Substitutions in a nanobody against a Geomonas fibronectin type III domain-containing protein

A protein surface that mixes hydrophobic side chains with polar groups poses two problems at once. A binder must cover the greasy parts closely enough to displace water, yet offer a partner to any polar group it buries. Here the surface belonged to a fibronectin type III domain-containing protein from Geomonas sp. Red32, and the binder was a 121-residue nanobody. All structures and binding changes came from computation, and none was measured in the lab.

Target sequence: MPKKNQQRPKRPLTTWLAGEQIPGLLAQTSAILGRVAAHDCYRPGQNPSAVDAILTSMAKGHATLNQAYLAVLGGDTSQTALRDETKAKLVMDVYHFGNWVEILGRDNPDAMLNTGYAPATWVARNMVPPLLRVTATGLRPSHGSHLRSMRIKFAGAKGVRSWELWWTASDPSVEGNWGFLKSGSTTKFEFDGLEPGRLYYFRIRGVNSRGPGPWSAVVSLRAI

Starting nanobody: QVQLVESGGGLVQAGGSLRLSCAASGYTSSIPAFGWFRQAPGKEREGVAAMNLDFDLALYADSVKGRFTISRDKGKNTVYLQMDSLKPEDTATYYCAALLRWDPKHYFQHWGQGTQVTVSS

Modelled complex:
Amino acid sequence: MPKKNQQRPKRPLTTWLAGEQIPGLLAQTSAILGRVAAHDCYRPGQNPSAVDAILTSMAKGHATLNQAYLAVLGGDTSQTALRDETKAKLVMDVYHFGNWVEILGRDNPDAMLNTGYAPATWVARNMVPPLLRVTATGLRPSHGSHLRSMRIKFAGAKGVRSWELWWTASDPSVEGNWGFLKSGSTTKFEFDGLEPGRLYYFRIRGVNSRGPGPWSAVVSLRAI
Amino acid sequence: QVQLVESGGGLVQAGGSLRLSCAASGYTSSIPAFGWFRQAPGKEREGVAAMNLDFDLALYADSVKGRFTISRDKGKNTVYLQMDSLKPEDTATYYCAALLRWDPKHYFQHWGQGTQVTVSS
Repeated sequence: MPKKNQQRPKRPLTTWLAGEQIPGLLAQTSAILGRVAAHDCYRPGQNPSAVDAILTSMAKGHATLNQAYLAVLGGDTSQTALRDETKAKLVMDVYHFGNWVEILGRDNPDAMLNTGYAPATWVARNMVPPLLRVTATGLRPSHGSHLRSMRIKFAGAKGVRSWELWWTASDPSVEGNWGFLKSGSTTKFEFDGLEPGRLYYFRIRGVNSRGPGPWSAVVSLRAI
Repeated sequence: QVQLVESGGGLVQAGGSLRLSCAASGYTSSIPAFGWFRQAPGKEREGVAAMNLDFDLALYADSVKGRFTISRDKGKNTVYLQMDSLKPEDTATYYCAALLRWDPKHYFQHWGQGTQVTVSS
């Protein structure tokens, strides 16, 4: 039996991004650390030692991720593994500290205020929608109205209100090559900034609170 | 051709301020991200600040946090770097960079020619 929704904060995959998660994670982490340091309920010595350790790990993870992310953005690919590993650890730290905030907030409403977590509305477990079993079909990529732009139209599926578009310019049979591009509620995506002459591959899936559905067929189009 | 043009560099005394500008031309679609990088003589190029323009989210290297502010001119493809409380260690050539399209590797593809910032003690 699923437990009742306990007003748990949504963590850590917040609403900060469509296509890039790290700047949002860093901003959220910085907000949490800054607000917690000044918060009456979380001052040093007021937390269990394991919780203080999580906060320390969050601070270290923020600094390391910030530096590694900037380095990779500037072309230093040798730091990609550090960036990704630090991101994953930091995500878990933010999640675990959020659990403490939720626990403390059950008996102390002030503990939920001004913590750097977005107010969360937990979906009641008995209201979880079914797993998505349908795919987007009829994907039609075309060039956009400007050079370096494209659009993708597709046929949606009944009961699906949110779609993710993923892409790669590398071998599409390698799952690790795919990256998130956009999400939206319509059956058309538009985007630009593509490299002329480069072949791009695309796939779409529906998403709900239960998670993502199956991928569409892959389509491709060369940018002009 | 997309071009990024930096301006606003110069010589300033320690503790002073400068404001760098970066204007994009040759491209009419929205730009999802800008960044500022710097390179001092004999050192590797390092990231200073980056801004995700879709969400107005900024990030800074720890060495400049609290002293530098990245911002943008809404409605234009122009970004700024306000540099306050400058130190001799900030002396470098400063480069503007842009991400013009999403790519799974997410690295900056276009770079300006750079503008010199020199901070005297």

Residues are numbered sequentially along each chain, not by an antibody scheme, and CDR1 to CDR3 are the nanobody's variable loops. Each round made one substitution in the parent, the best design up to that point. The first parent could not be placed reliably on the target.

Round 1 changed tyrosine 107 to asparagine in CDR3, and the predicted effect on affinity was detrimental. An aromatic ring gave way to a small amide, but neither design had a trustworthy pose, so contacts could not explain the loss.

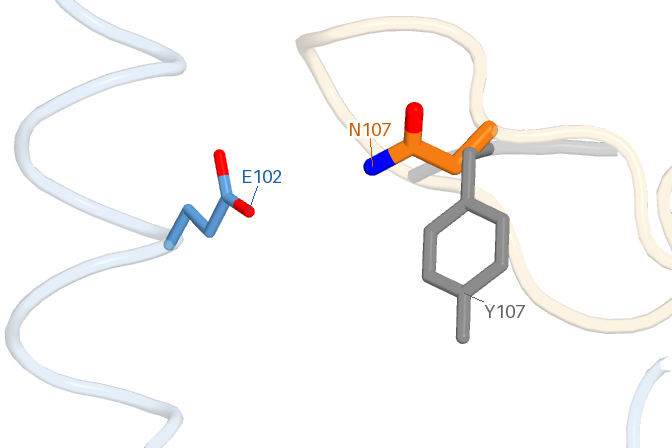
Tyrosine 107 to asparagine near target Glu102, with the parent overlaid on the variant's pose, the old side chain gray, the new one orange and target residues blue. Throughout, dashed lines are the polar contacts of just the one model drawn; the text counts only contacts that most of the models share.

Round 2 took serine 29 to threonine in CDR1, which I read as a predicted loss for binding. The substitution kept the hydroxyl and added a methyl group. The binder's placement remained uncertain, and so did the cause.

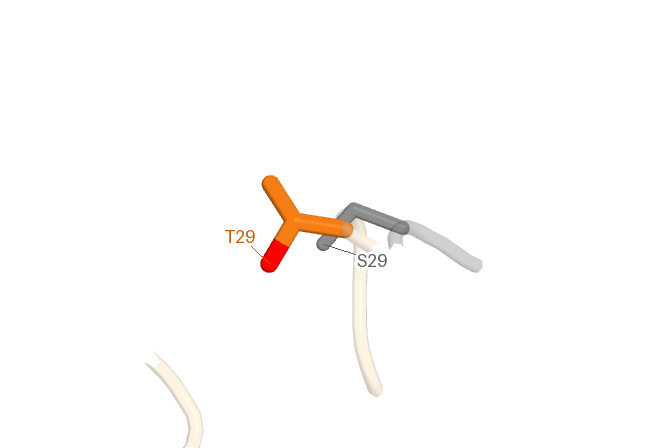
Serine 29 to threonine, with no target residue close enough to draw.

With histidine 106 to proline in CDR3, in round 3, binding was expected to be poorer. Proline restricts the backbone and removes its hydrogen-bond donor, which may not have suited the loop, but there was no dependable complex in which to check.

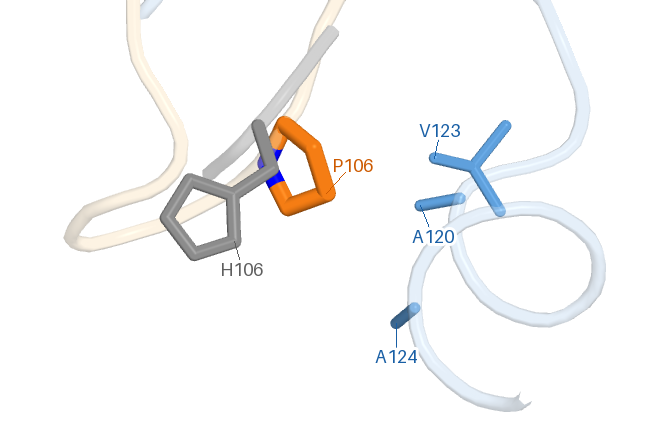
Histidine 106 to proline, with target Ala120, Val123 and Ala124.

In round 4, the CDR3 variant arginine 101 to tyrosine had a lower computed affinity than the parent. Trading a positive charge for an aromatic ring left the pose unresolved, with no contacts to interpret.

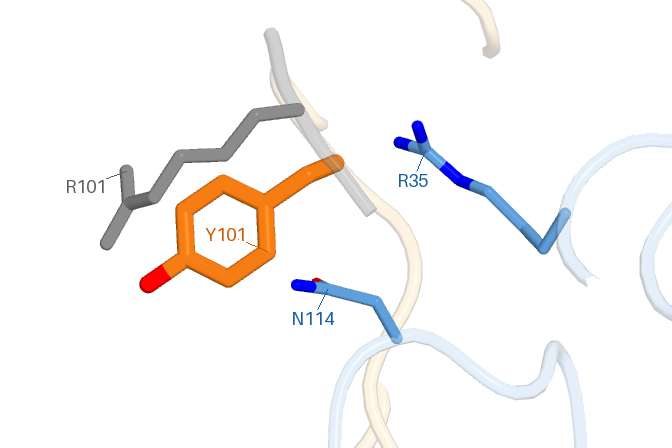
Arginine 101 to tyrosine, with target Arg35 and Asn114.

In the model, round 5's histidine 106 to lysine left the binder far better at binding the target. A credible pose appeared, with Lys106 lying against target Ala18. Lysine's flexible hydrocarbon stem can touch a small nonpolar residue while its charge stays in water, something neither histidine nor proline does as readily. Still, that contact seemed too modest to explain the whole gain. This variant became the parent.

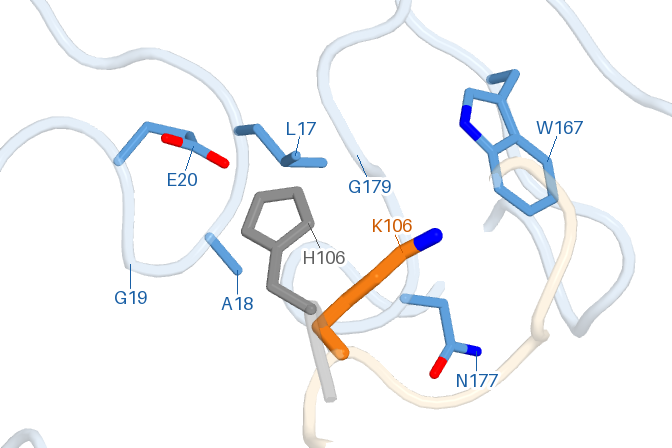
Histidine 106 to lysine, with target residues including Leu17, Ala18, Gly19 and Glu20.

Round 6, arginine 101 to valine, greatly weakened predicted binding. The parent's Arg101 had rested on target Leu181, whereas the variant could no longer be placed with confidence. Valine may have been too short to stand in for arginine's long stem.

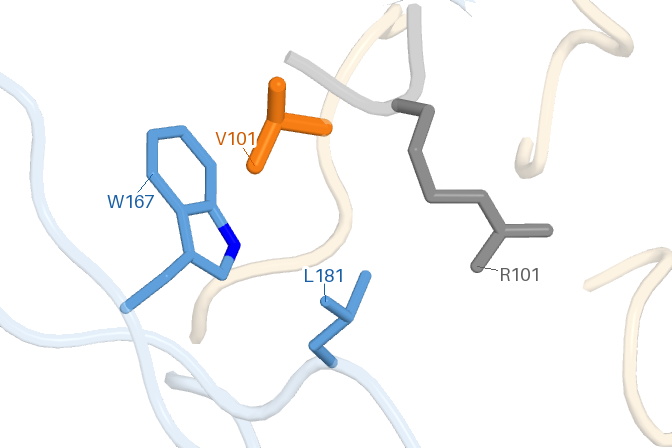
Arginine 101 to valine, overlaid on the parent's pose, with target Trp167 and Leu181.

Round 7 changed proline 104 to methionine in CDR3, with a detrimental effect on modelled affinity. Pro104 had only grazed target Trp167, Ser170 and Arg198, while methionine settled against Trp167 and Tyr200. The pose shifted, however. Binder Phe37 gained target Leu73, but binder Phe55 left target Phe180, and binder Trp102 lost both its packing on target Phe191 and its hydrogen bond to the backbone of target Asp192. Better local packing apparently did not repay those losses.

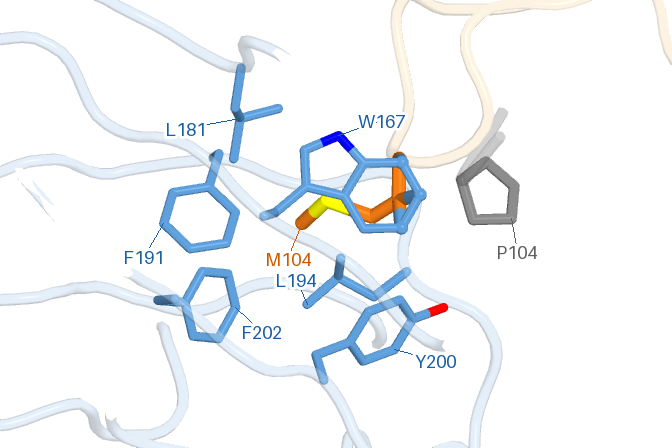
Proline 104 to methionine, with target residues including Trp167 and Tyr200.

Round 8 took threonine 28 to glycine in CDR1, to my reading a predicted loss for binding. Neither residue touched the target consistently. Elsewhere, binder Leu59 exchanged target Leu70 for Pro23, binder Phe55 left target Phe180, and binder Asp62 lost its hydrogen bond to target Asn66. Glycine's backbone freedom may have unsettled the loops indirectly.

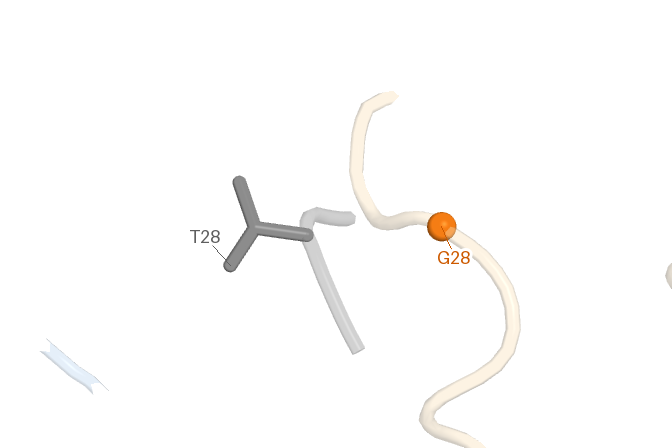
Threonine 28 to glycine, with no target residue within drawing range.

With arginine 101 to isoleucine, in round 9, binding was predicted to be poorer. The side chain's contact moved from target Leu181 to Trp167, and binder Phe37 picked up target Leu73. Next door, binder Trp102 lost target Leu181, Phe191 and its hydrogen bond to the Asp192 backbone. Tyrosine, valine and isoleucine had now all fallen short of arginine, suggesting that its flexibility or charge mattered more than added hydrophobicity.

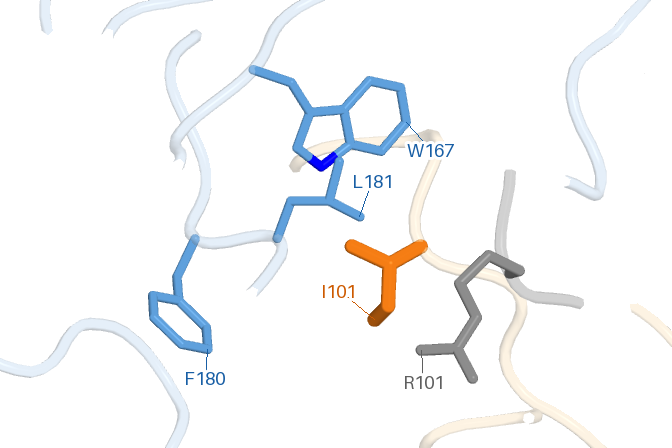
Arginine 101 to isoleucine, with target Trp167, Phe180 and Leu181.

In round 10, the tyrosine 107 to lysine variant had a far lower computed affinity than the parent. The ring had lain against target Leu73 and Gly75, where a helix gives way to a loop. With lysine, the model no longer settled on a pose. A positive charge may have been a poor match for that uncharged patch.

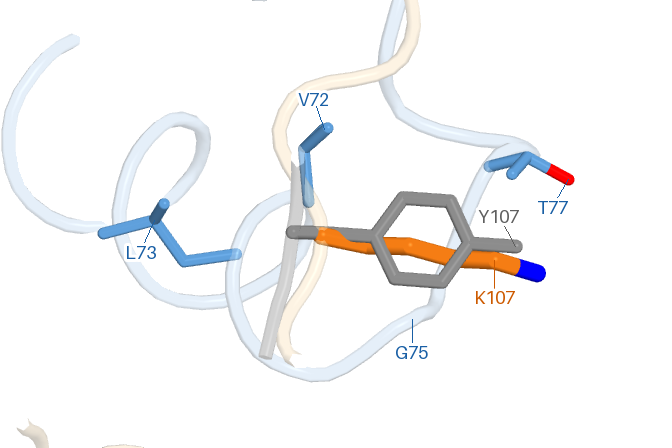
Tyrosine 107 to lysine, with target Val72, Leu73, Gly75 and Thr77.

In the model, round 11's tyrosine 107 to isoleucine left the binder far worse at binding. Again, packing on target Leu73 and Gly75 gave way to an unreliable placement. Hydrophobicity alone was evidently not enough, and isoleucine's branching next to the backbone may have fitted badly.

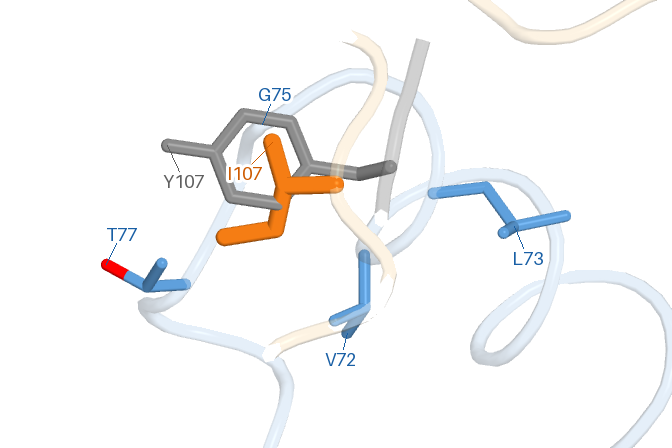
Tyrosine 107 to isoleucine, with target Val72, Leu73, Gly75 and Thr77.

Round 12, proline 104 to serine, weakened predicted binding. Serine kept none of proline's light contacts, and the pose shifted. Binder Phe37 and Leu59 gained target Leu73 and Pro23, respectively, but binder Phe55 lost target Phe180 and binder Trp102 lost target Trp167 and Leu181. Since both a large and a small replacement had disturbed Trp102, proline's rigidity probably helped to shape CDR3.

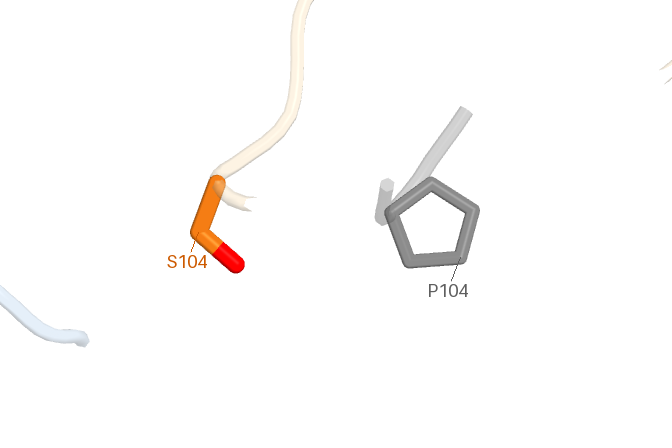
Proline 104 to serine, with no target residue near enough to show.

Round 13 changed asparagine 52 to phenylalanine in CDR2, and the predicted effect on affinity was beneficial. Asn52 had made no lasting contact. Phe52, in a different pose, packed against Pro23, Tyr69 and Leu73 on the target's helices. These residues offer nonpolar surfaces that suit an aromatic ring, and covering them plausibly anchored the new arrangement. The variant, carrying Lys106 and Phe52, became the parent.

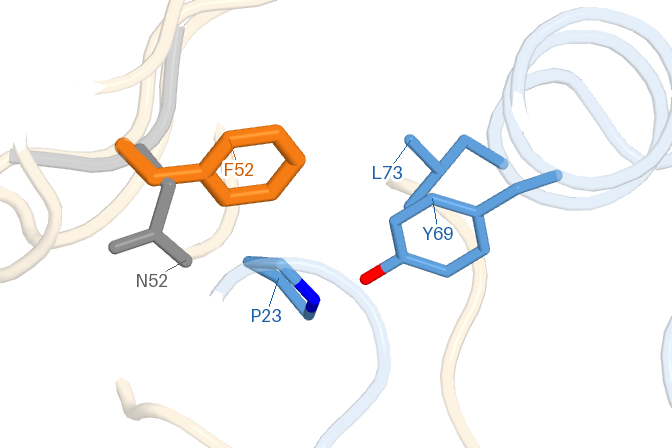
Asparagine 52 to phenylalanine, with target Pro23, Tyr69 and Leu73.

Round 14 took alanine 50 to leucine in CDR2, which I count as a large predicted loss for binding. Ala50 had just brushed target Leu70 and Leu73, and the leucine variant had no dependable pose. Although leucine matched those neighbors chemically, there was probably no room for it.

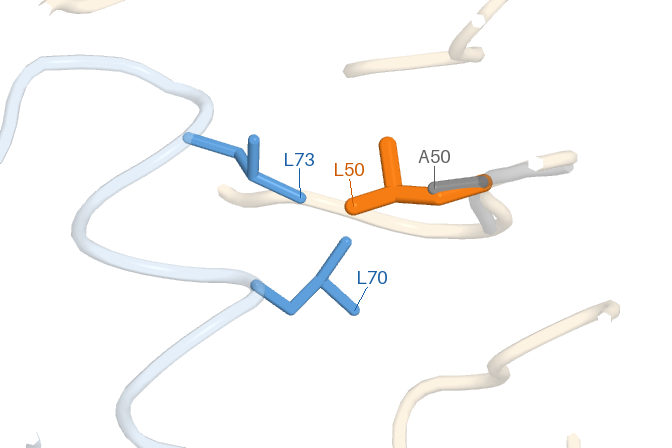
Alanine 50 to leucine, overlaid on the parent's pose, with target Leu70 and Leu73.

With tyrosine 27 to tryptophan in CDR1, in round 15, binding was expected to be comparable. Neither ring held a consistent contact with the target, so the extra aromatic surface seemingly had nothing to bury. The parent was kept.

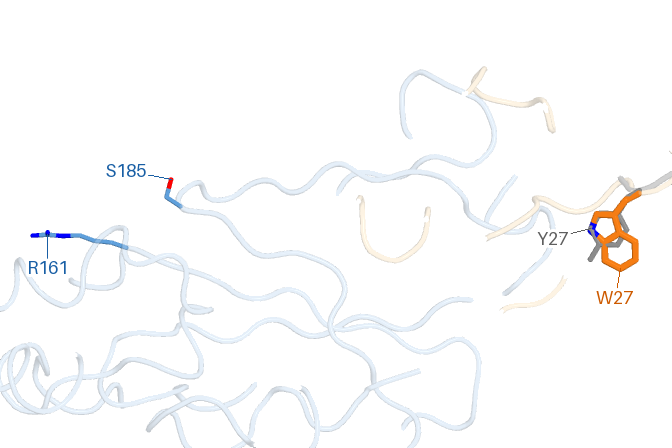
Tyrosine 27 to tryptophan, with target Arg161 and Ser185.

In round 16, the phenylalanine 52 to tyrosine variant had a far lower computed affinity than the parent. One added hydroxyl turned a pose with the ring on target Pro23, Tyr69 and Leu73 into an uncertain one. That hydroxyl may have been crowded, or cut off from water without a hydrogen-bond partner. Together with the earlier asparagine, this suggested a preference for a wholly nonpolar side chain.

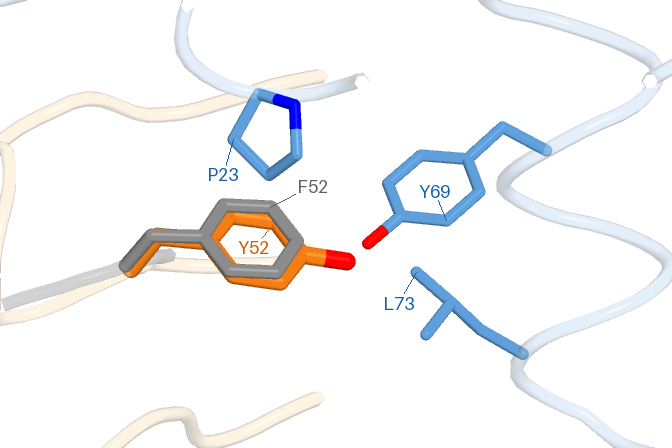
Phenylalanine 52 to tyrosine, overlaid on the parent's pose, with target Pro23, Tyr69 and Leu73.

In the model, round 17's tyrosine 107 to asparagine left the binder better at binding the target. Asn107 kept the contact with target Leu73 but not Gly75, and binder Leu57 lost target Leu26, so the contacts did not explain the gain. A compact, neutral, unbranched start to the side chain may have suited the new pose. The same substitution had been unfavorable in round 1, before Lys106 and Phe52 were present, showing that its value depended on the parent. This time it was carried forward.

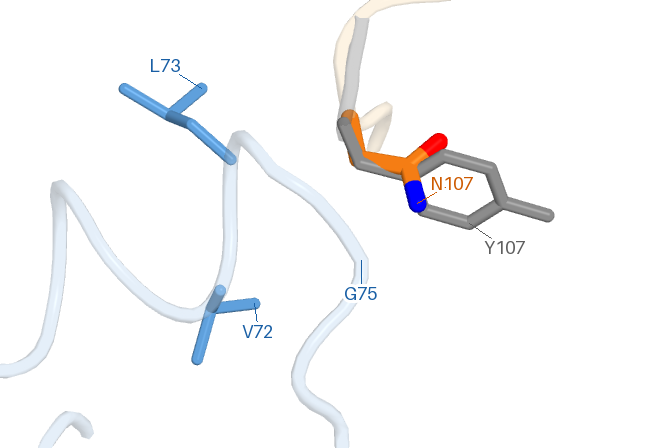
Tyrosine 107 to asparagine, with the parent overlaid on the variant's pose and target Val72, Leu73 and Gly75 drawn.

That variant was the best design overall. It combined histidine 106 to lysine, asparagine 52 to phenylalanine and tyrosine 107 to asparagine, had a confidently modelled interface, and was predicted to bind far better than the starting nanobody.

Final nanobody: QVQLVESGGGLVQAGGSLRLSCAASGYTSSIPAFGWFRQAPGKEREGVAAMFLDFDLALYADSVKGRFTISRDKGKNTVYLQMDSLKPEDTATYYCAALLRWDPKKNFQHWGQGTQVTVSS

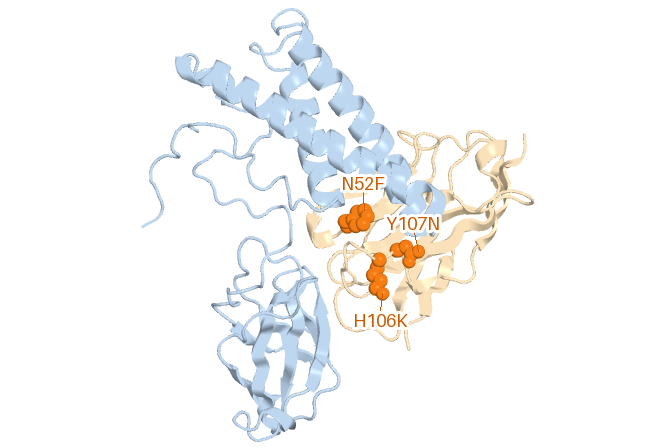
The final complex, with the target pale blue, the binder pale orange and the substituted side chains as orange spheres.

The predictions favored covering the target's helical patch around Pro23, Tyr69 and Leu73 with hydrophobic side chains. Binder Phe52 bridged these residues. Beside it, binder Phe55 lay on target Gln21, Pro23 and Gly24, Leu57 on target Pro23 and Ala27, and Leu59 on target Leu26, Asn66 and Tyr69. Target Leu73 was also met by binder Phe37, Asn107 and Phe108, while target Gly74 lay against binder Phe37 and Trp111. Binder Trp102 packed on target Pro23, and binder Pro104 on target Gln21.

Hydrogen bonds complemented that packing. Binder Trp102 bonded to target Gln21, the backbone of binder Tyr60 to target Asn66 and Gln67, and binder Arg45 to the backbone of target Gly74. Binder Phe108 and target Leu73 paired backbone to backbone. Many of these binder positions were never varied, so their importance was inferred from the structure alone.

Among the binder positions tested, the predictions favored a nonpolar aromatic ring at 52, a small residue at 50, proline at 104 and, with Phe52 and Lys106 in place, asparagine at 107. They also favored arginine at 101 and lysine at 106, though both were tested before the pose changed and neither made a steady contact in the final complex. They disfavored a hydroxyl on the ring at 52, extra bulk at 50, glycine at 28, threonine at 29, and lysine or isoleucine at 107. Above all, they favored hydrophobic groups that fitted the patch over hydrophobicity added for its own sake.